The target was a YggU family protein from Blumeria.

Target sequence: MFTTPYRKISAIKYIGNRILLQCQIKTGVAMVRSGIISVSDDQVKIGVIAQPRDSEANSEVCRVLSELFKCPMSDVEIVRGHKSRVKRLAIMQIGVKWGDNVEKITTEIRNKLEQAVNK

Starting minibinder: MSEEEELQELLDSYVEFIRKNGIFDGKLTDDIIEKGAAEYAKANGFSEEEPETVLFAMYYLSEELEEKLNQ

In silico complex, binder last:
Amino acid sequence: MFTTPYRKISAIKYIGNRILLQCQIKTGVAMVRSGIISVSDDQVKIGVIAQPRDSEANSEVCRVLSELFKCPMSDVEIVRGHKSRVKRLAIMQIGVKWGDNVEKITTEIRNKLEQAVNK
Amino acid sequence: MSEEEELQELLDSYVEFIRKNGIFDGKLTDDIIEKGAAEYAKANGFSEEEPETVLFAMYYLSEELEEKLNQ
Repeated sequence: MFTTPYRKISAIKYIGNRILLQCQIKTGVAMVRSGIISVSDDQVKIGVIAQPRDSEANSEVCRVLSELFKCPMSDVEIVRGHKSRVKRLAIMQIGVKWGDNVEKITTEIRNKLEQAVNK
Repeated sequence: MSEEEELQELLDSYVEFIRKNGIFDGKLTDDIIEKGAAEYAKANGFSEEEPETVLFAMYYLSEELEEKLNQ
């Protein structure tokens, strides 16, 4: 697990009409352990079944988020880190559902992620 | 120093570093950011694990990084 020395980094940021997630990906997990592993102040850890360097790892990450937020796969984009376990992801147009209050949107996204944490 | 000021200083230092050392060549890509993070950490005497800390921060600051480099 990464610990960052920069406390201002937030796992969730709302900017424009999109949510940005700061993620760390763990590959090669069993199916029962796939999904949201943990949510901390500065990152979301996501487990996927695909192996390291498997082309399907990125699709699986996007599918986890698409299913959690009930949005199309096309609304989920890897902005940075296509070949890295550290990724920055964007989910388009999700904030529209919760109005325009940034703090409320961020809190609702965090709550949804935390409720999805596998046992 | 506030945590926002620390991130801004890191961003400014990183931008200056990759420009001065010829790492940035006009297009910001994942590969350029990864190379820059590794070289930045080495130049500042960081351990082998610190390149990922720099990388994590630069991916977080990706939009600001792109703005500064494309101006």

All structures and outcomes described here were predicted by a model, and none was measured in an experiment.

The first candidate, T29W with Y60E, was predicted to bind far more weakly than its parent, the starting design. The binder's loop residue Thr29 had only grazed the target, but Tyr60 on helix 3 had rested against target Ile9, Ser10 and Gln22. No reliable complex emerged, perhaps because a charged glutamate could not replace that aromatic surface.

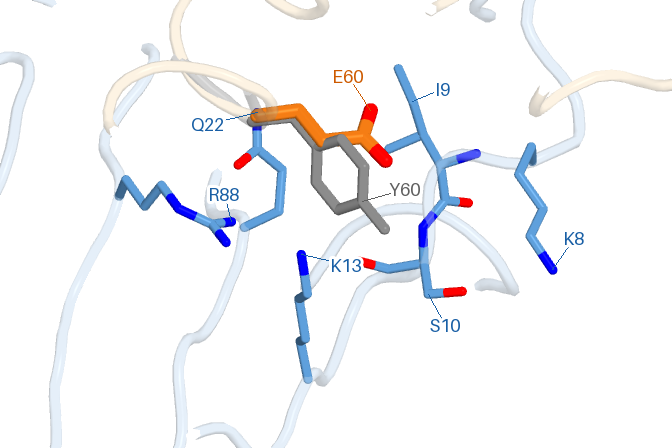
Y60E overlaid on the parent's pose, with the old side chain gray, the new one orange, and target residues including Ile9 and Gln22 blue. Each close-up shows one of several predicted models, with close polar atoms joined by dashes; only those that persist from model to model count as bonds in the text.

E52A and T53R, both on helix 3, were strongly disfavored by the calculation. Binder Glu52 had formed a salt bridge with target Arg85, and Thr53 had lain against target Pro5 and Tyr6. The binder's placement became uncertain, and a long, positive arginine may have suited that snug spot poorly.

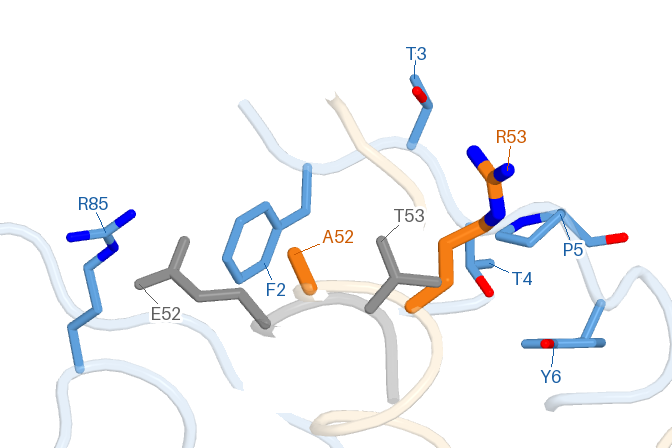
E52A and T53R overlaid on the parent's pose, near target Pro5, Tyr6 and Arg85.

With E34S, L55S and E66M, predicted binding was greatly reduced. Binder Glu34 on helix 2 and Leu55 on helix 3 had merely brushed target Ser84, while Glu66 had paired with target Arg80. Methionine could not keep that salt bridge, but without a dependable structure the cause stayed open.

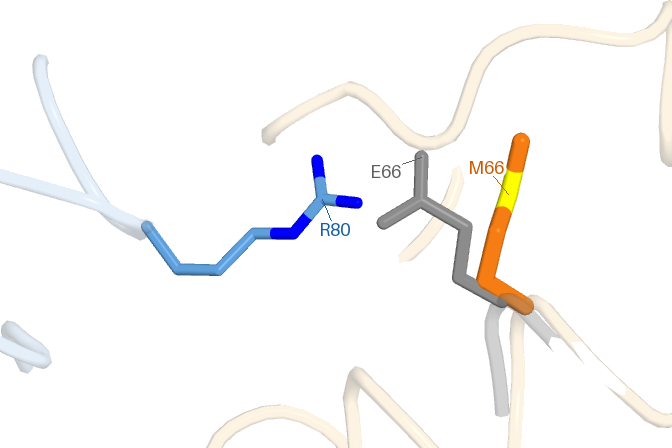
E66M overlaid on the parent's pose, beside target Arg80.

The helix 3 swaps L55A and Y59L came out far behind in the prediction. Binder Tyr59 had covered target Arg80, Gly81 and Val86. Shrinking two neighboring side chains probably removed too much packing surface, and the model found no convincing fit.

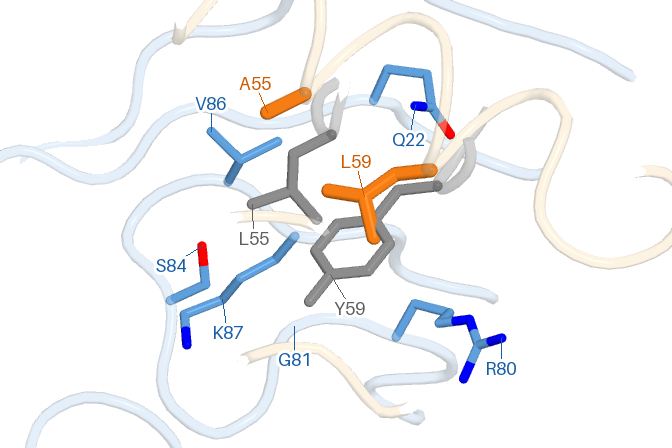
Y59L and L55A near target Arg80, Gly81, Ser84 and Val86.

The pair T29Q and E52L was predicted to be strongly deleterious. Binder Thr29 had offered little contact, whereas Glu52 had touched target Phe2 and paired with target Arg85. Leucine removed the charge needed for that salt bridge, but no trustworthy complex remained to show which swap mattered.

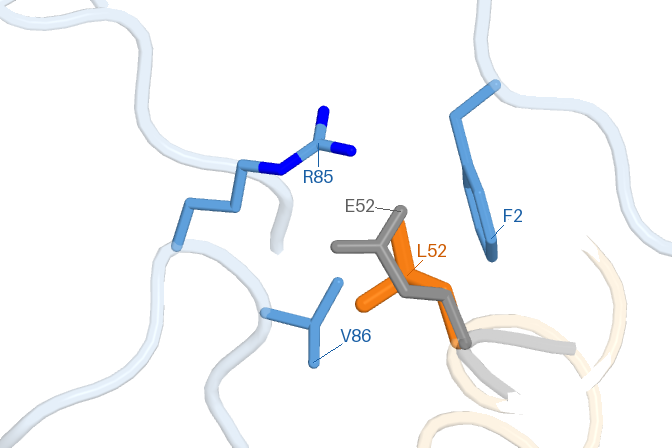
E52L near target Phe2, Arg85 and Val86.

The candidate with Y59F and E63D, both on helix 3, was predicted to bind more tightly and became the parent. Binder Phe59 kept the packing against target Arg80, Gly81 and Val86, and binder Leu28 gained a backbone hydrogen bond to Arg80. However, the binder's shorter Asp63 gave up salt bridges to target Arg18 and Arg88, and other polar links to Arg80 and Arg88 disappeared. The contacts did not readily explain the gain.

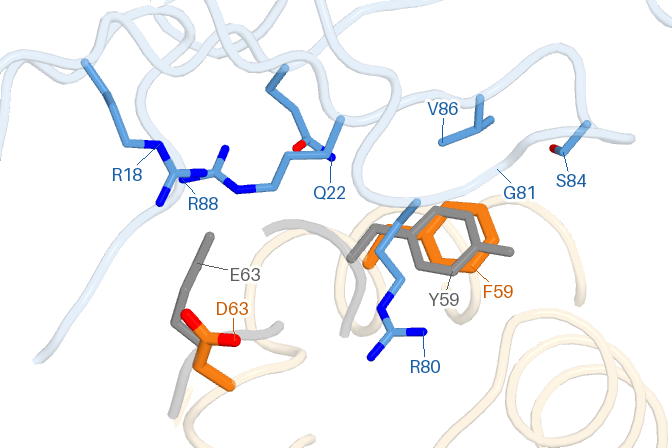
Y59F and E63D near target Arg18, Arg80, Val86 and Arg88.

With F56H, A57N and Y60F, all on helix 3, predicted binding was reduced. In a shifted pose, binder His56 hydrogen-bonded to target Gln43 but lost target Ile9, binder Asn57 reached target Tyr6 and the Arg7 backbone, and binder Phe60 lacked tyrosine's hydrogen bonds to the target backbone at Lys8 and Ser10. The new contacts apparently did not repay the losses.

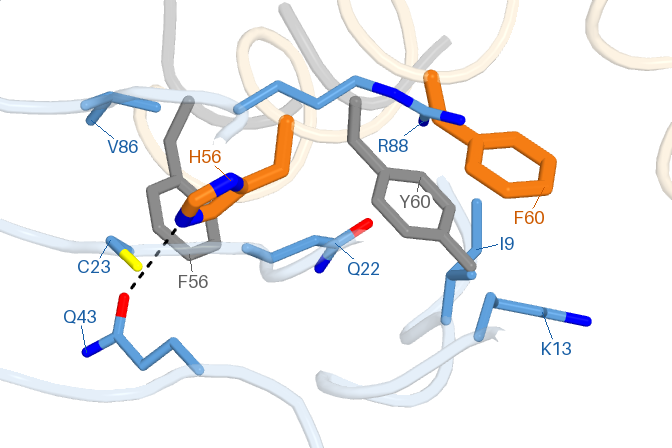
F56H and Y60F near target Ile9, Lys13, Gln22 and Gln43.

E4W with F59W was heavily disfavored by the calculation. Binder Glu4 on helix 1 had lain along target Tyr6, Arg7 and Lys8, and Phe59 against target Arg80, Gly81 and Val86. No settled arrangement was found, and tryptophan may have been too bulky at either site.

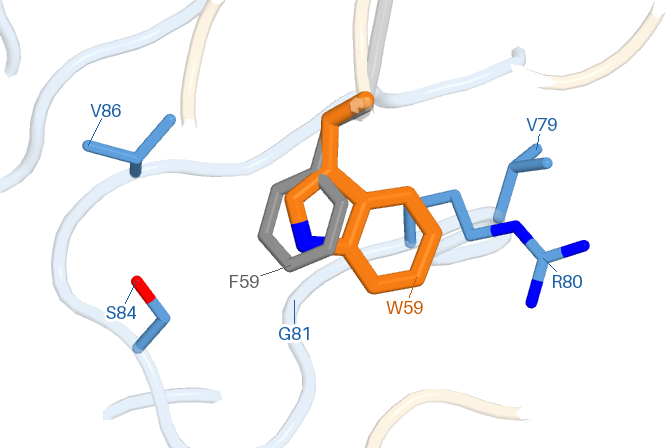
F59W overlaid on the parent's pose, near target Arg80, Gly81 and Val86.

A candidate carrying F56Y, Y60F and S62A was predicted to bind much more weakly. It added a hydroxyl near target Gln22 and Val86, while removing those that linked binder Tyr60 to the target backbone and Ser62 to target Arg80. Any of these changes could have left its position unresolved.

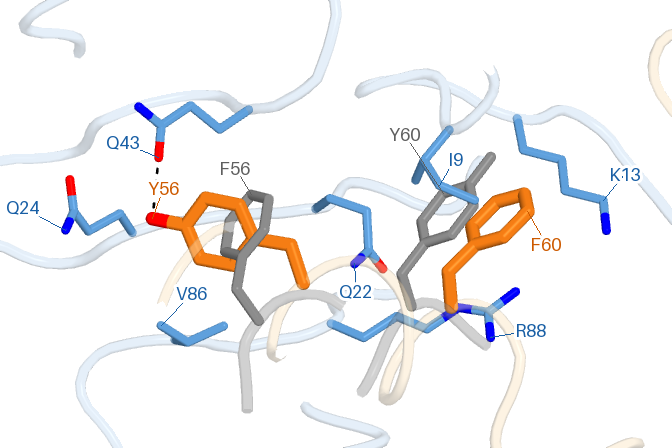
F56Y and Y60F near target Ile9, Gln22, Gln43 and Val86.

E52V with Y60F fell far behind the parent in the prediction. Valine could not keep the salt bridge to target Arg85, nor phenylalanine the hydrogen bonds to target Lys8 and Ser10. The binder had no clear placement, possibly because nothing replaced those polar anchors.

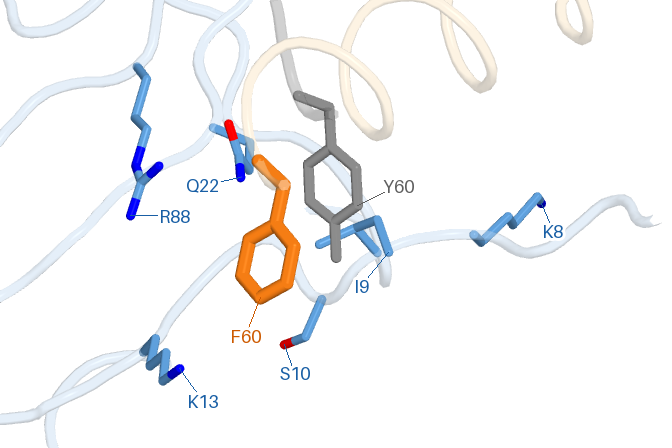
Y60F near target Lys8, Ile9 and Ser10.

Together, E4Y and A57I were predicted to be deleterious. Binder Ile57 packed against target Ile9, which alanine had hardly reached, but binder Tyr4 only skimmed target Tyr6, where glutamate had spanned Tyr6 to Lys8. The loss on helix 1 seemed to outweigh the gain on helix 3.

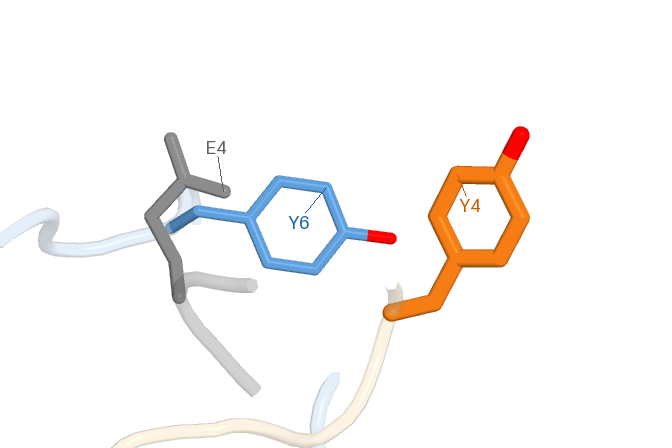
E4Y beside target Tyr6, with the parent overlaid on the new pose.

E52V, A57N and Y60F improved predicted binding, and this candidate became the parent. The pose shifted, with binder Val52 against target Val86, Phe60 against target Ile9, Lys13 and Arg88, and binder Glu3 forming salt bridges with target Arg7 and Lys13. Only A57N separated it from the earlier E52V and Y60F pair, so asparagine made the difference in this background, probably by packing against target Tyr6 and hydrogen-bonding to the Arg7 backbone. It had not sufficed alongside F56H and Y60F.

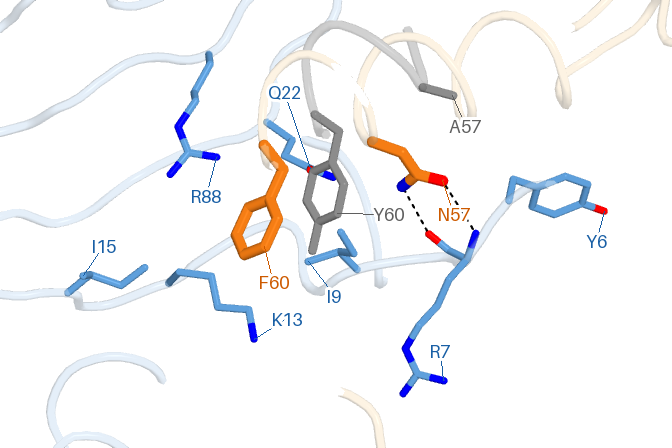
Y60F and A57N near target Tyr6, Arg7, Ile9 and Lys13.

F46D in a loop and E50V on helix 3 sharply reduced predicted binding. Binder Phe46 had packed against target Pro5 and Tyr6, whereas aspartate made no lasting contact. Binder Val50 touched both target residues, but apparently could not make up for the aromatic ring.

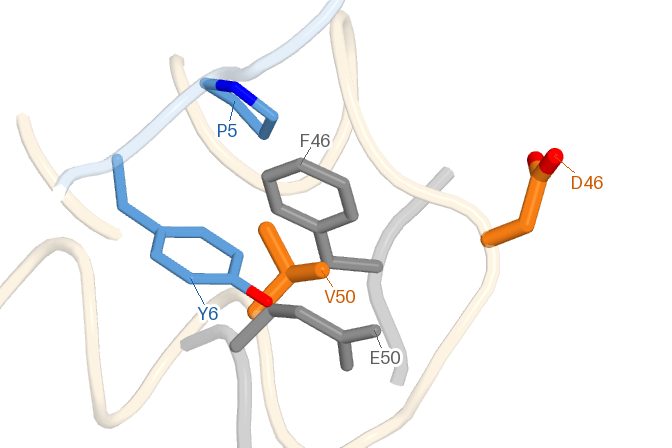
E50V and F46D beside target Pro5 and Tyr6.

The swaps E9R, E50L and N57S were strongly disfavored by the calculation. Binder Arg9 on helix 1 lost glutamate's hydrogen bond to target Thr3, and Leu50 left target Tyr6. Binder Ser57, probably too short, kept neither of asparagine's contacts. All three positions thus lost modelled contacts with the target's N-terminal loop.

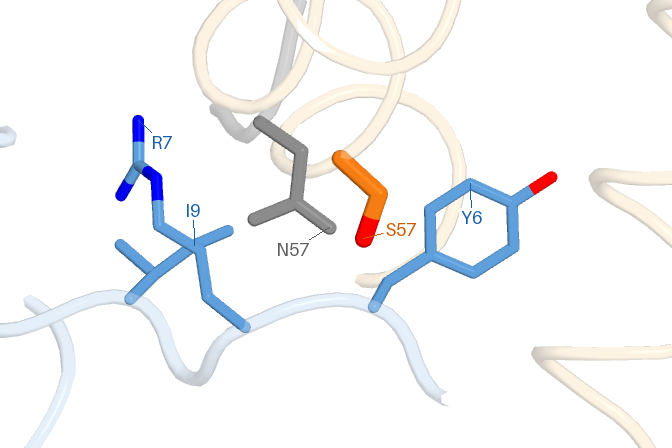
N57S near target Tyr6, Arg7 and Ile9.

Y14F, E34A and E49Q, one on each helix, came out far behind in the prediction. Both binder glutamates had been marginal to the interface, but Tyr14 had hydrogen-bonded to the backbone of target Pro5. Its missing hydroxyl was a plausible cause, though no reliable structure confirmed this.

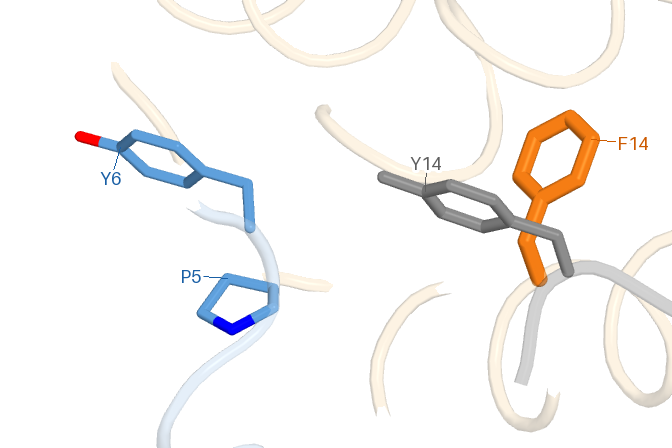
Y14F beside target Pro5 and Tyr6.

With L7Y, L10F and L55Y, the design was predicted to bind far more weakly. Binder Leu7 and Leu10 on helix 1 had fitted against the target's N-terminal loop, and Leu55 against target Val86. The complex became ill-defined, suggesting that at least one site lacked room for a ring.

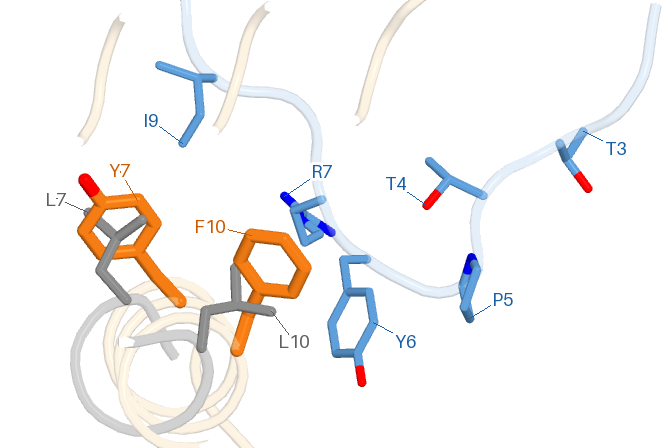
L10F and L7Y near target Pro5, Tyr6, Arg7 and Ile9.

E34V with F56H was favored by the calculation and was kept. Binder Val34 on helix 2 remained peripheral, while His56 preserved the packing against target Gln22, Cys23, Gln43 and Val86 and added a hydrogen bond to Gln43. A polar ring plausibly suited these glutamines, although the swaps were not separated and F56H had earlier appeared in a disfavored candidate.

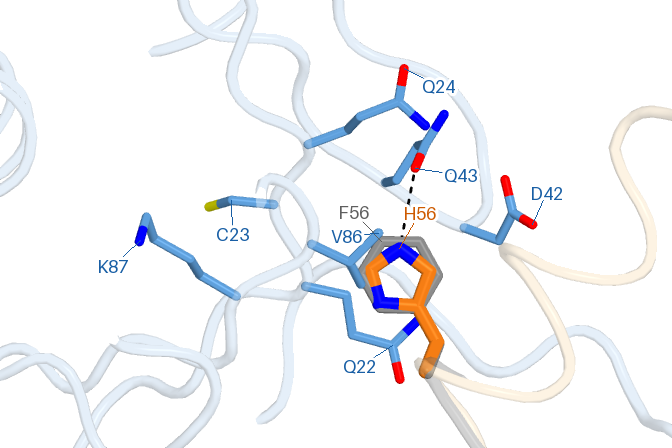
F56H near target Gln22, Cys23, Gln43 and Val86.

That candidate was the best overall. It carried E34V, E52V, F56H, A57N, Y59F, Y60F and E63D, and was predicted to bind far more tightly than the start, with a confidently modelled interface.

Final minibinder: MSEEEELQELLDSYVEFIRKNGIFDGKLTDDIIVKGAAEYAKANGFSEEEPVTVLHNMFFLSDELEEKLNQ

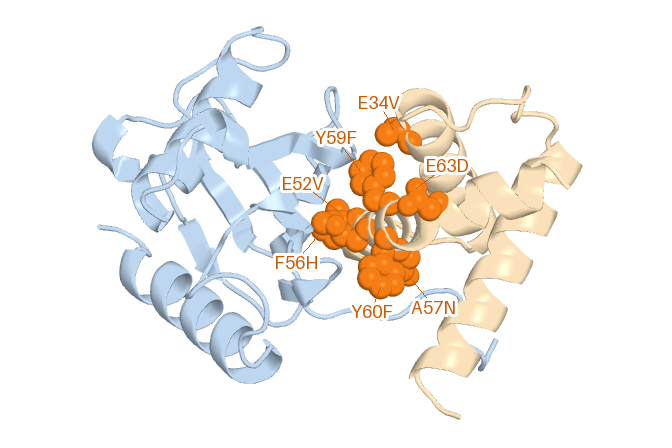
The final complex, with the target pale blue, the binder pale orange, and side chains changed from the start as orange spheres.

The predictions favored a binder that held the target's N-terminal loop, from Pro5 to Ile9, with leucines at binder positions 7 and 10, aromatic rings at 46 and 60, and hydrogen bonds from Tyr14 and Asn57 to the target backbone. Further along the surface, they favored histidine at 56 facing target Gln22 and Gln43, and phenylalanine at 59 over target Arg80, Gly81 and Val86. Binder Asp30 and Asp31, never varied, supplied negative charges for target Arg80 and Lys83, and binder Ser62 hydrogen-bonded to Arg80.

The calculation disfavored candidates with acids at 46 or 60, leucine or tryptophan at 59, or rings in place of the interface leucines, as well as those that removed hydrogen bonds to the N-terminal loop without replacing them. Because the swaps came in groups, these preferences applied to combinations, and the same swap could come out ahead or behind depending on its partners.